Client: The target is a DUF6881 domain-containing protein from Pseudoduganella: MIYVDVLWLHTDDALPVRIVSELDAQRYEVRKLEFFRTRGVGFAESDFAFGSTELDPAPVPELPQINADTRRHGAEISAQEFEALWRQYASA

The starting nanobody, numbered sequentially along its chain, is: QVQLVESGGGLVQVGGSLRLSCVVSGSFSGPNGIGWYRQAPGKRREMVADIKSDGTANYAGSVKGRFTISRDNAKKTSYLQMNNVKPEDTGVYYCRLEAWPSYWGQGTQVTVSS

Predicted complex (target, then binder):
């Protein structure tokens, strides 16, 4: 499993400002948290989704490609860090 | 802001041909791949073909030898040539700009009839 945490700098309240993802070996999303400026946190997994958050049917690009846009600041995180965030936010 | 608009969908007979187009507009940075995906009712959206900015194309096994993806970088357009279509090719076809988060078009319906 691969875990990524991406900050997204923009002014659109309809878009998330942070996306934290658990990816399989082919970089398809397995679980996802989306953090919004005004409407809280959305989350999704294969059997359940909350808010407007859905798993992307396409693979997530490699971090260098994501970070090529200066408005996106992504890093790989540990499974432990992801599970802590998941436990905190996905238990509506 | 990025927009993708698919066109060229419709009704086609088994064994026939159809050509789909995807026009990408708006501002985005960097060279991007363009992908075509399809979704049949009750199924997940699946990759059909993609084409990188350098022209390298990849195909799903179910369409190899029948479909051809191409792009015109000057027109910011991708084409999906569908030949020898089969009933299993029926679905909504979506264009994707290979970026993060993904940018998707609204889709165009392809229906293969006998």
């Amino acid at each position: 499993m691969i875990y990524v945490d991406v900050l997204w700098l923009h002014t659109d309240d309809a878009l998330p400002v942070r996306i934290v993802s658990e990816l399989d070996a082919q970089r398809y999303e397995v679980r996802k948290l989306e953090f919004f400026r005004t409407r809280g946190v959305g989350f999704a997994e294969s059997d359940f989704a909350f808010g407007s958050t859905e798993l992307d049917p396409a693979p997530v690009p490699e971090l260098p490609q994501i970070n090529a846009d200066t408005r996106r600041h992504g890093a790989e995180i540990s499974a432990q860090e992801f599970e802590a965030l998941w436990r905190q936010y996905a238990s509506a | 802001q990025v927009q993708l608009v698919e066109s060229g969908g419709g009704l086609v007979q088994v064994g026939g041909s159809l050509r789909l187009s995807c026009v990408v507009s708006g501002s985005f940075s960097g060279p991007n791949g363009i992908g075509w995906y399809r979704q049949a009712p009750g199924k997940r959206r699946e990759m059909v073909a993609d084409i990188k900015s350098d022209g390298t194309a990849n195909y799903a096994g179910s369409v190899k030898g029948r479909f051809t993806i191409s792009r015109d970088n000057a027109k910011k357009t991708s084409y999906l040539q569908m030949n020898n279509v089969k009933p299993e090719d029926t679905g909504v076809y979506y264009c994707r700009l290979e970026a993060w988060p993904s940018y998707w078009g609204q889709g165009t319906q392809v229906t293969v009839s006998s």

Consultant: Every structure and binding effect here is a prediction, and none of these binders has been made or tested.

Client: The first candidate changes R to M at position 96, in the binder's CDR3. The arginine rests against target A58 and hydrogen-bonds to the backbone of P59. What happens?

Consultant: The edit is predicted to be tolerated, with no real gain, so the starting design remains the reference. Methionine only grazes A58, which suggests that the bond to P59 is dispensable.

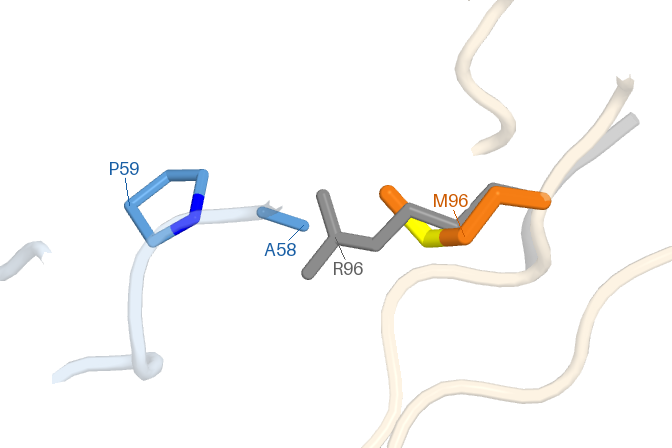
R to M at binder position 96 near target A58 and P59, with the old side chain gray, the new one orange and target residues blue. Dashes in these pictures mark polar contacts in a single prediction; the discussion ignores those that don't recur across predictions.

Client: What about S to T at position 102, where the CDR3 serine hydrogen-bonds to target D56?

Consultant: By the model, this candidate is about as likely to bind, and the reference stays. Threonine lies against D56 without the hydrogen bond, but the binder adopts a different pose, so the two side chains are hard to compare directly.

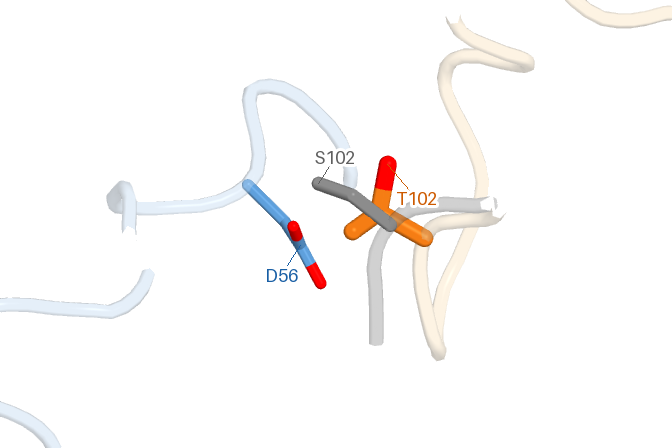
S to T at position 102 beside target D56, with the old binder overlaid on the new pose.

Client: And E to T at position 98? That CDR3 residue has a backbone hydrogen bond with target Q65.

Consultant: It is predicted to be harmless, though no improvement, and is not kept. Threonine makes no lasting contact, and binder R96 loses its bond to P59. Neither link appears essential.

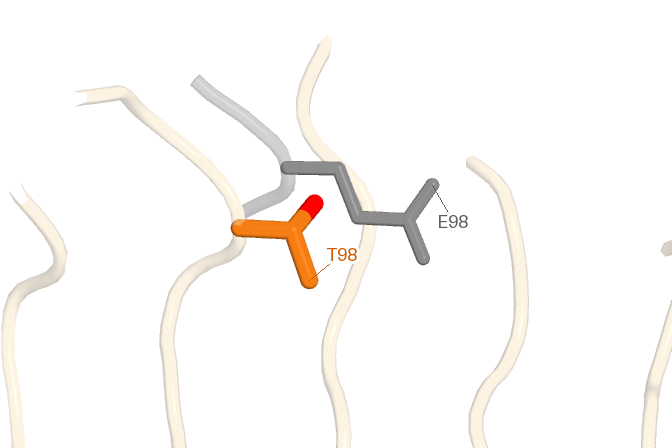
E to T at position 98, with no target residue near enough to show.

Client: This candidate combines R to I at position 96 with W to D at position 100. R96 touches target A58 and P59. W100, in CDR3, sits against V6, I19, V60, P61, I66 and R72, with a backbone hydrogen bond to R72.

Consultant: The pair is predicted to be damaging and is dropped. The model finds no reliable placement for the binder. A small, charged aspartate is probably a poor match for that largely hydrophobic patch, though the isoleucine may contribute too.

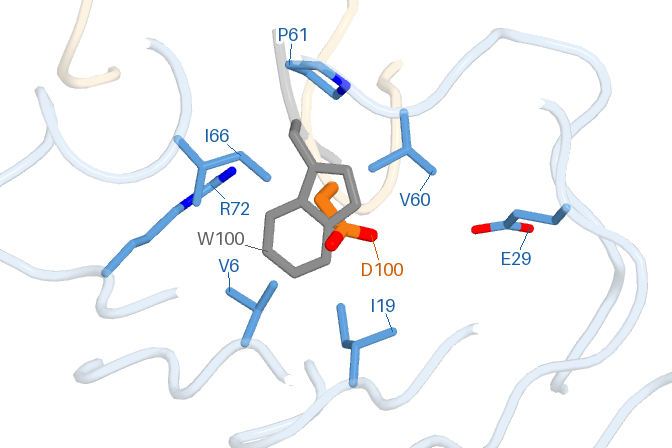
W to D at position 100, with target V6, I19, E29, V60, P61, I66 and R72.

Client: How about F to V at position 28 with Y to F at position 103? F28, in CDR1, has no stable target contact, and Y103, in CDR3, only brushes target R72.

Consultant: Together they are predicted to be advantageous, making this the reference. Neither new residue holds a steady contact. The pose shifts, separating binder Y37 from A58 and breaking the bond from R96 to P59. The contacts don't explain the gain, and neither edit can be credited alone.

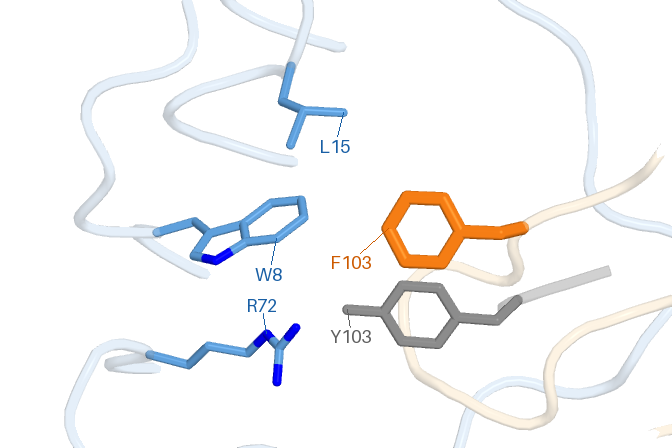
Y to F at position 103, with target W8, L15 and R72.

Client: Now take N to D at position 32, A to V at position 99 and W to Y at position 100. N32 in CDR1 and A99 in CDR3 have no lasting contacts. W100 covers target V6, I19, P61, I66 and R72, with its backbone bond to R72.

Consultant: This candidate is more likely to bind, by the model, and all three edits carry forward. D32 and V99 still make no steady contact. Y100 keeps the backbone bond and most of the packing, trading R72 for V60. Binder P101 gains contact with I19, and W104 with A58. A smaller ring may let the loop settle better, but the edits aren't separated.

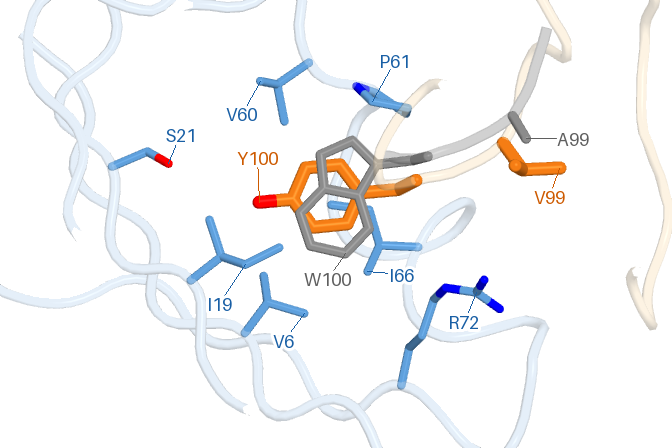
W to Y at position 100 and A to V at position 99, with target V6, I19, S21, V60, P61, I66 and R72.

Client: What of S to Y at position 102 with F to L at position 103? The serine hydrogen-bonds to target D56, and the phenylalanine now leans on W8.

Consultant: The combination is predicted to be harmful, so the reference stands. Y102 presses on D56 without the bond, while L103 reaches W8 and L15. Binder Y100 loses I19, and W104 loses A58. Bulk at 102 may displace the loop, although losing the ring at 103 could also matter.

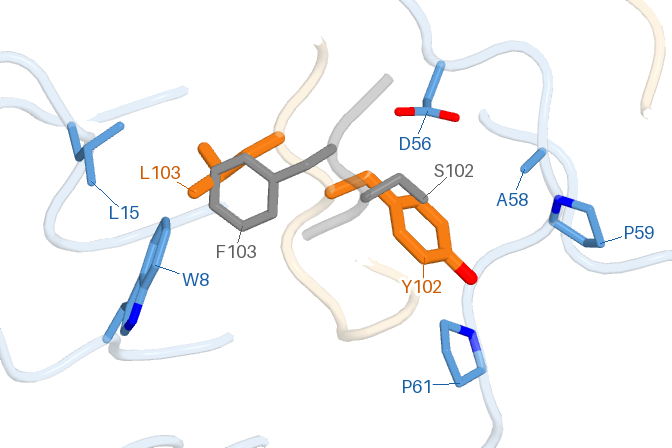
S to Y at position 102 and F to L at position 103, with target W8, L15, D56, A58, P59 and P61.

Client: Suppose we change only R to V at position 96, where arginine lies against target A58?

Consultant: The model makes this candidate less likely to bind, and it is set aside. Valine has no steady target contact. Binder Y37 picks up A58, but R44 leaves target Y28. Since methionine is tolerated in the starting design, reach or flexibility may matter more here than charge.

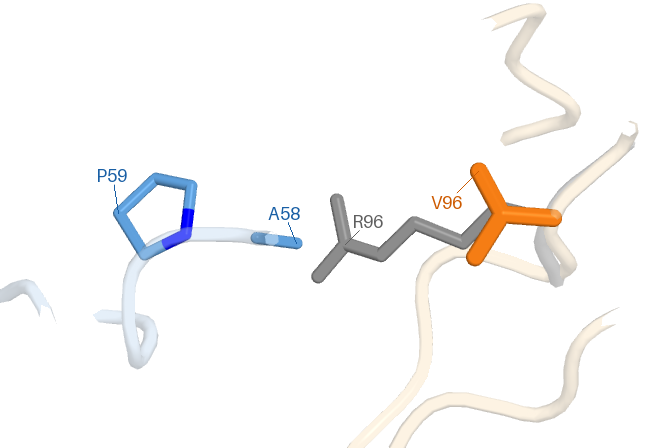
R to V at position 96, with target A58 and P59.

Client: Consider R to K at position 96, Y to S at position 100 and S to M at position 102. R96 touches target A58, Y100 covers the hydrophobic patch and bonds to R72 through its backbone, and S102 bonds to D56.

Consultant: This set is predicted to be severely damaging and is discarded. In a different pose, K96 forms a salt bridge with D56, S100 touches W8, and M102 has no stable partner. Removing the aromatic anchor is a plausible cause, though the individual effects are unknown.

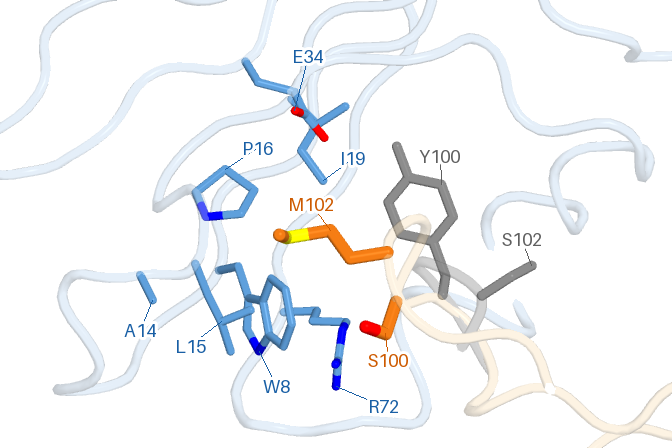
Y to S at position 100 and S to M at position 102, with target W8, A14, L15, P16, I19, E34 and R72.

Client: What does S to H at position 102 do alone, given the serine's hydrogen bond to target D56?

Consultant: It is predicted to be very harmful, leaving the reference unchanged. Histidine keeps a bond to D56 and adds packing against D56 and P61, so the bond alone is evidently not enough. The ring may be too large for this spot.

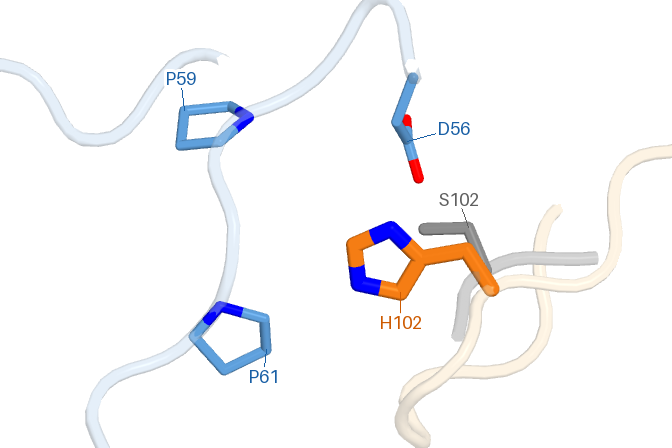
S to H at position 102, with target D56, P59 and P61.

Client: And F to Y at position 103, restoring the original residue? The phenylalanine rests on target W8.

Consultant: That edit is predicted to be helpful and gives a new reference. Tyrosine contacts both W8 and L15, and the pose shifts. Binder R96 gains a salt bridge with D56, Y100 a hydrogen bond to E29, and Y37 contact with P57. Meanwhile binder S29 loses its bond to R71, R44 leaves Y28, and R45 leaves P57. The benefit may come from this overall reseating, and it cautions against crediting phenylalanine for the earlier gain.

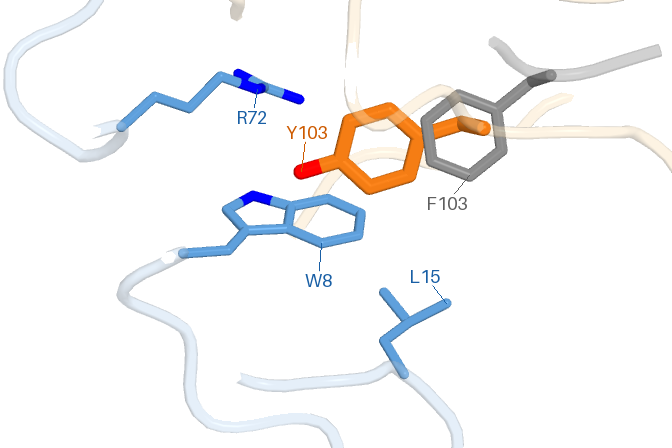
F to Y at position 103, with target W8, L15 and R72.

Client: Here is S to F at position 29, G to L at position 33 and Y to F at position 100. In CDR1, S29 skims target D69 and R71, and G33 has no steady contact. Y100 sits against target V6, E29, V60, P61 and I66, bonding to E29 and, through its backbone, R72.

Consultant: By the model, this candidate is far less likely to bind, so nothing is kept. F29 grazes D12, and L33 finds no partner. F100 retains hydrophobic packing and the backbone bond, but lacks the hydroxyl for E29. As the pose shifts, binder R44, R45 and V99 gain contacts, while Q1, Y37 and P101 lose some. Either the missing hydroxyl or the bulkier CDR1 could be responsible.

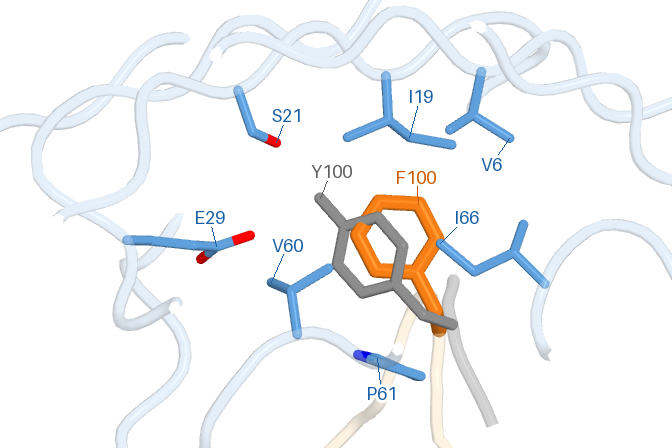
Y to F at position 100, with target V6, I19, S21, E29, V60, P61 and I66.

Client: What about Y to N at position 103, where the ring lies on target W8 and L15?

Consultant: The edit is predicted to be damaging and is not adopted. Asparagine keeps W8 and hydrogen-bonds to R72, and binder S102 regains its bond to D56, but L15 is lost. Those polar links apparently cannot replace a broad ring against hydrophobic side chains.

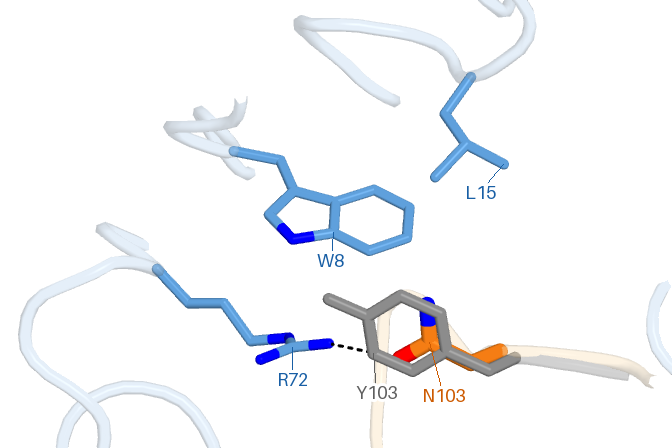
Y to N at position 103, with target W8, L15 and R72.

Client: And S to V at position 102? In this reference, the serine only just reaches target W8 and D56.

Consultant: Valine is predicted to be highly damaging, so serine stays. Its own contacts are just as faint, but binder Y100 loses both its bond and its packing with E29, and P101 loses V6. Threonine, similar in shape, is tolerated in the starting design, so this position may need a side chain that is both small and polar.

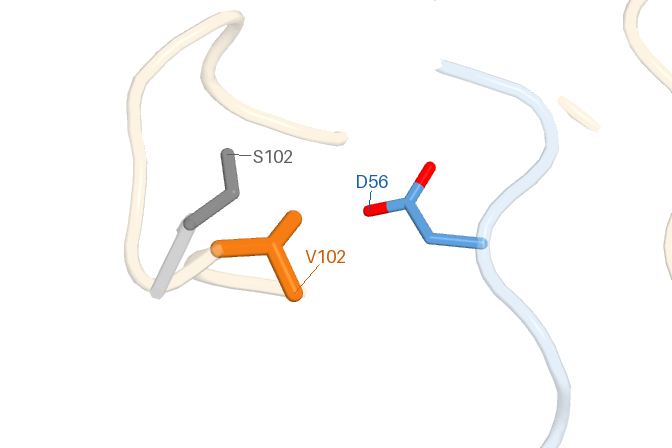
S to V at position 102, with target D56.

Client: How does S to N at position 29 fare? That serine makes only glancing contact with target D69 and R71.

Consultant: The edit is predicted to be advantageous, and this candidate becomes the reference. Asparagine hydrogen-bonds to D69, and binder V99 now nestles against R72. The longer amide side chain probably bridges a gap that serine cannot.

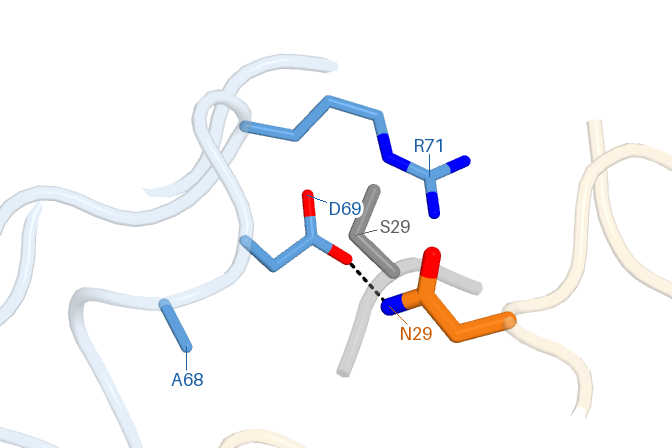
S to N at position 29, with target A68, D69 and R71.

Client: What about P to S at position 101? This CDR3 proline fits against target V6, W8, I19 and R72, with a backbone hydrogen bond to R72.

Consultant: The candidate is much less likely to bind, by the model, and the proline is retained. Serine holds no steady contact, and the pose shifts. Binder Q1, S27 and N29 lose their bonds to T11, R71 and D69, while Y37 gains A58 and R44 gains D24 and Y28. Proline likely both fills a hydrophobic recess and stiffens the loop.

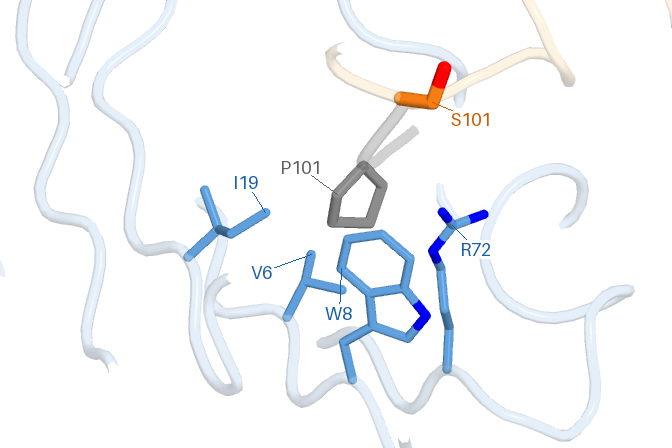
P to S at position 101, with target V6, W8, I19 and R72.

Client: And S to E at position 27, in CDR1, which has a backbone hydrogen bond with target R71?

Consultant: It is predicted to be harmless but no better, so the reference holds. Glutamate keeps the same bond, which presumably depends little on the side chain.

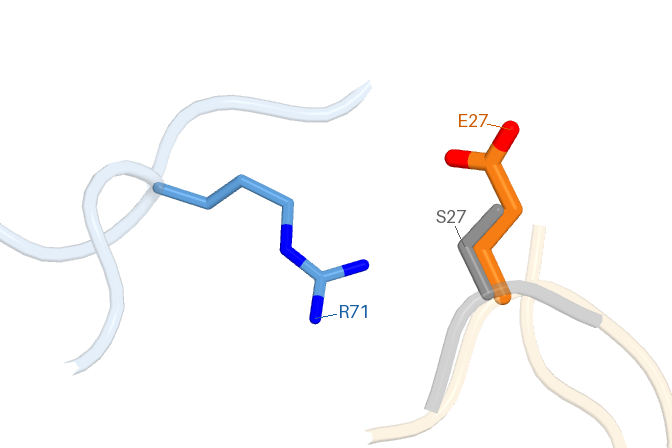
S to E at position 27, with target R71.

Client: Which design is best overall?

Consultant: The reference carrying V28, N29, D32, V99 and Y100, with Y103 restored. It is predicted to be far more likely to bind than the start, with a confidently modelled interface. Its sequence is: QVQLVESGGGLVQVGGSLRLSCVVSGSVNGPDGIGWYRQAPGKRREMVADIKSDGTANYAGSVKGRFTISRDNAKKTSYLQMNNVKPEDTGVYYCRLEVYPSYWGQGTQVTVSS

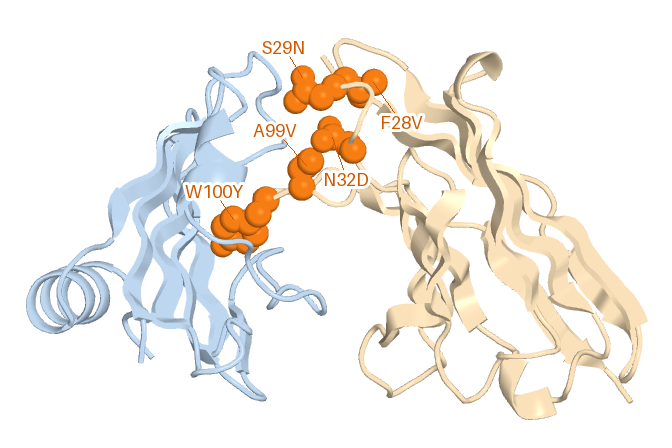
The final complex, with the target pale blue, the binder pale orange and side chains that differ from the start as orange spheres.

Client: So what does this target want from a binder?

Consultant: The predictions favor a hydrophobic CDR3 core edged with polar contacts. Binder position 100 suits an aromatic ring against target V6, V60, P61 and I66, with tyrosine also bonding to E29. Position 101 favors proline against V6, W8, I19 and R72, and both positions make backbone bonds to R72. Tyrosine at 103 covers W8 and L15.

Around that core, the predictions favor asparagine at 29 for target D69, a small polar residue at 102, and a long side chain at 96, where arginine pairs with D56. In the framework, binder Y37 and W104 rest on P57, R44 pairs with D47, and Q1 meets T11 and D12.

They argue against bulky or nonpolar residues at 102, valine at 96, and replacing the rings at 101 or 103 with small polar groups. The same probably holds at 100, though that evidence comes only from combined edits.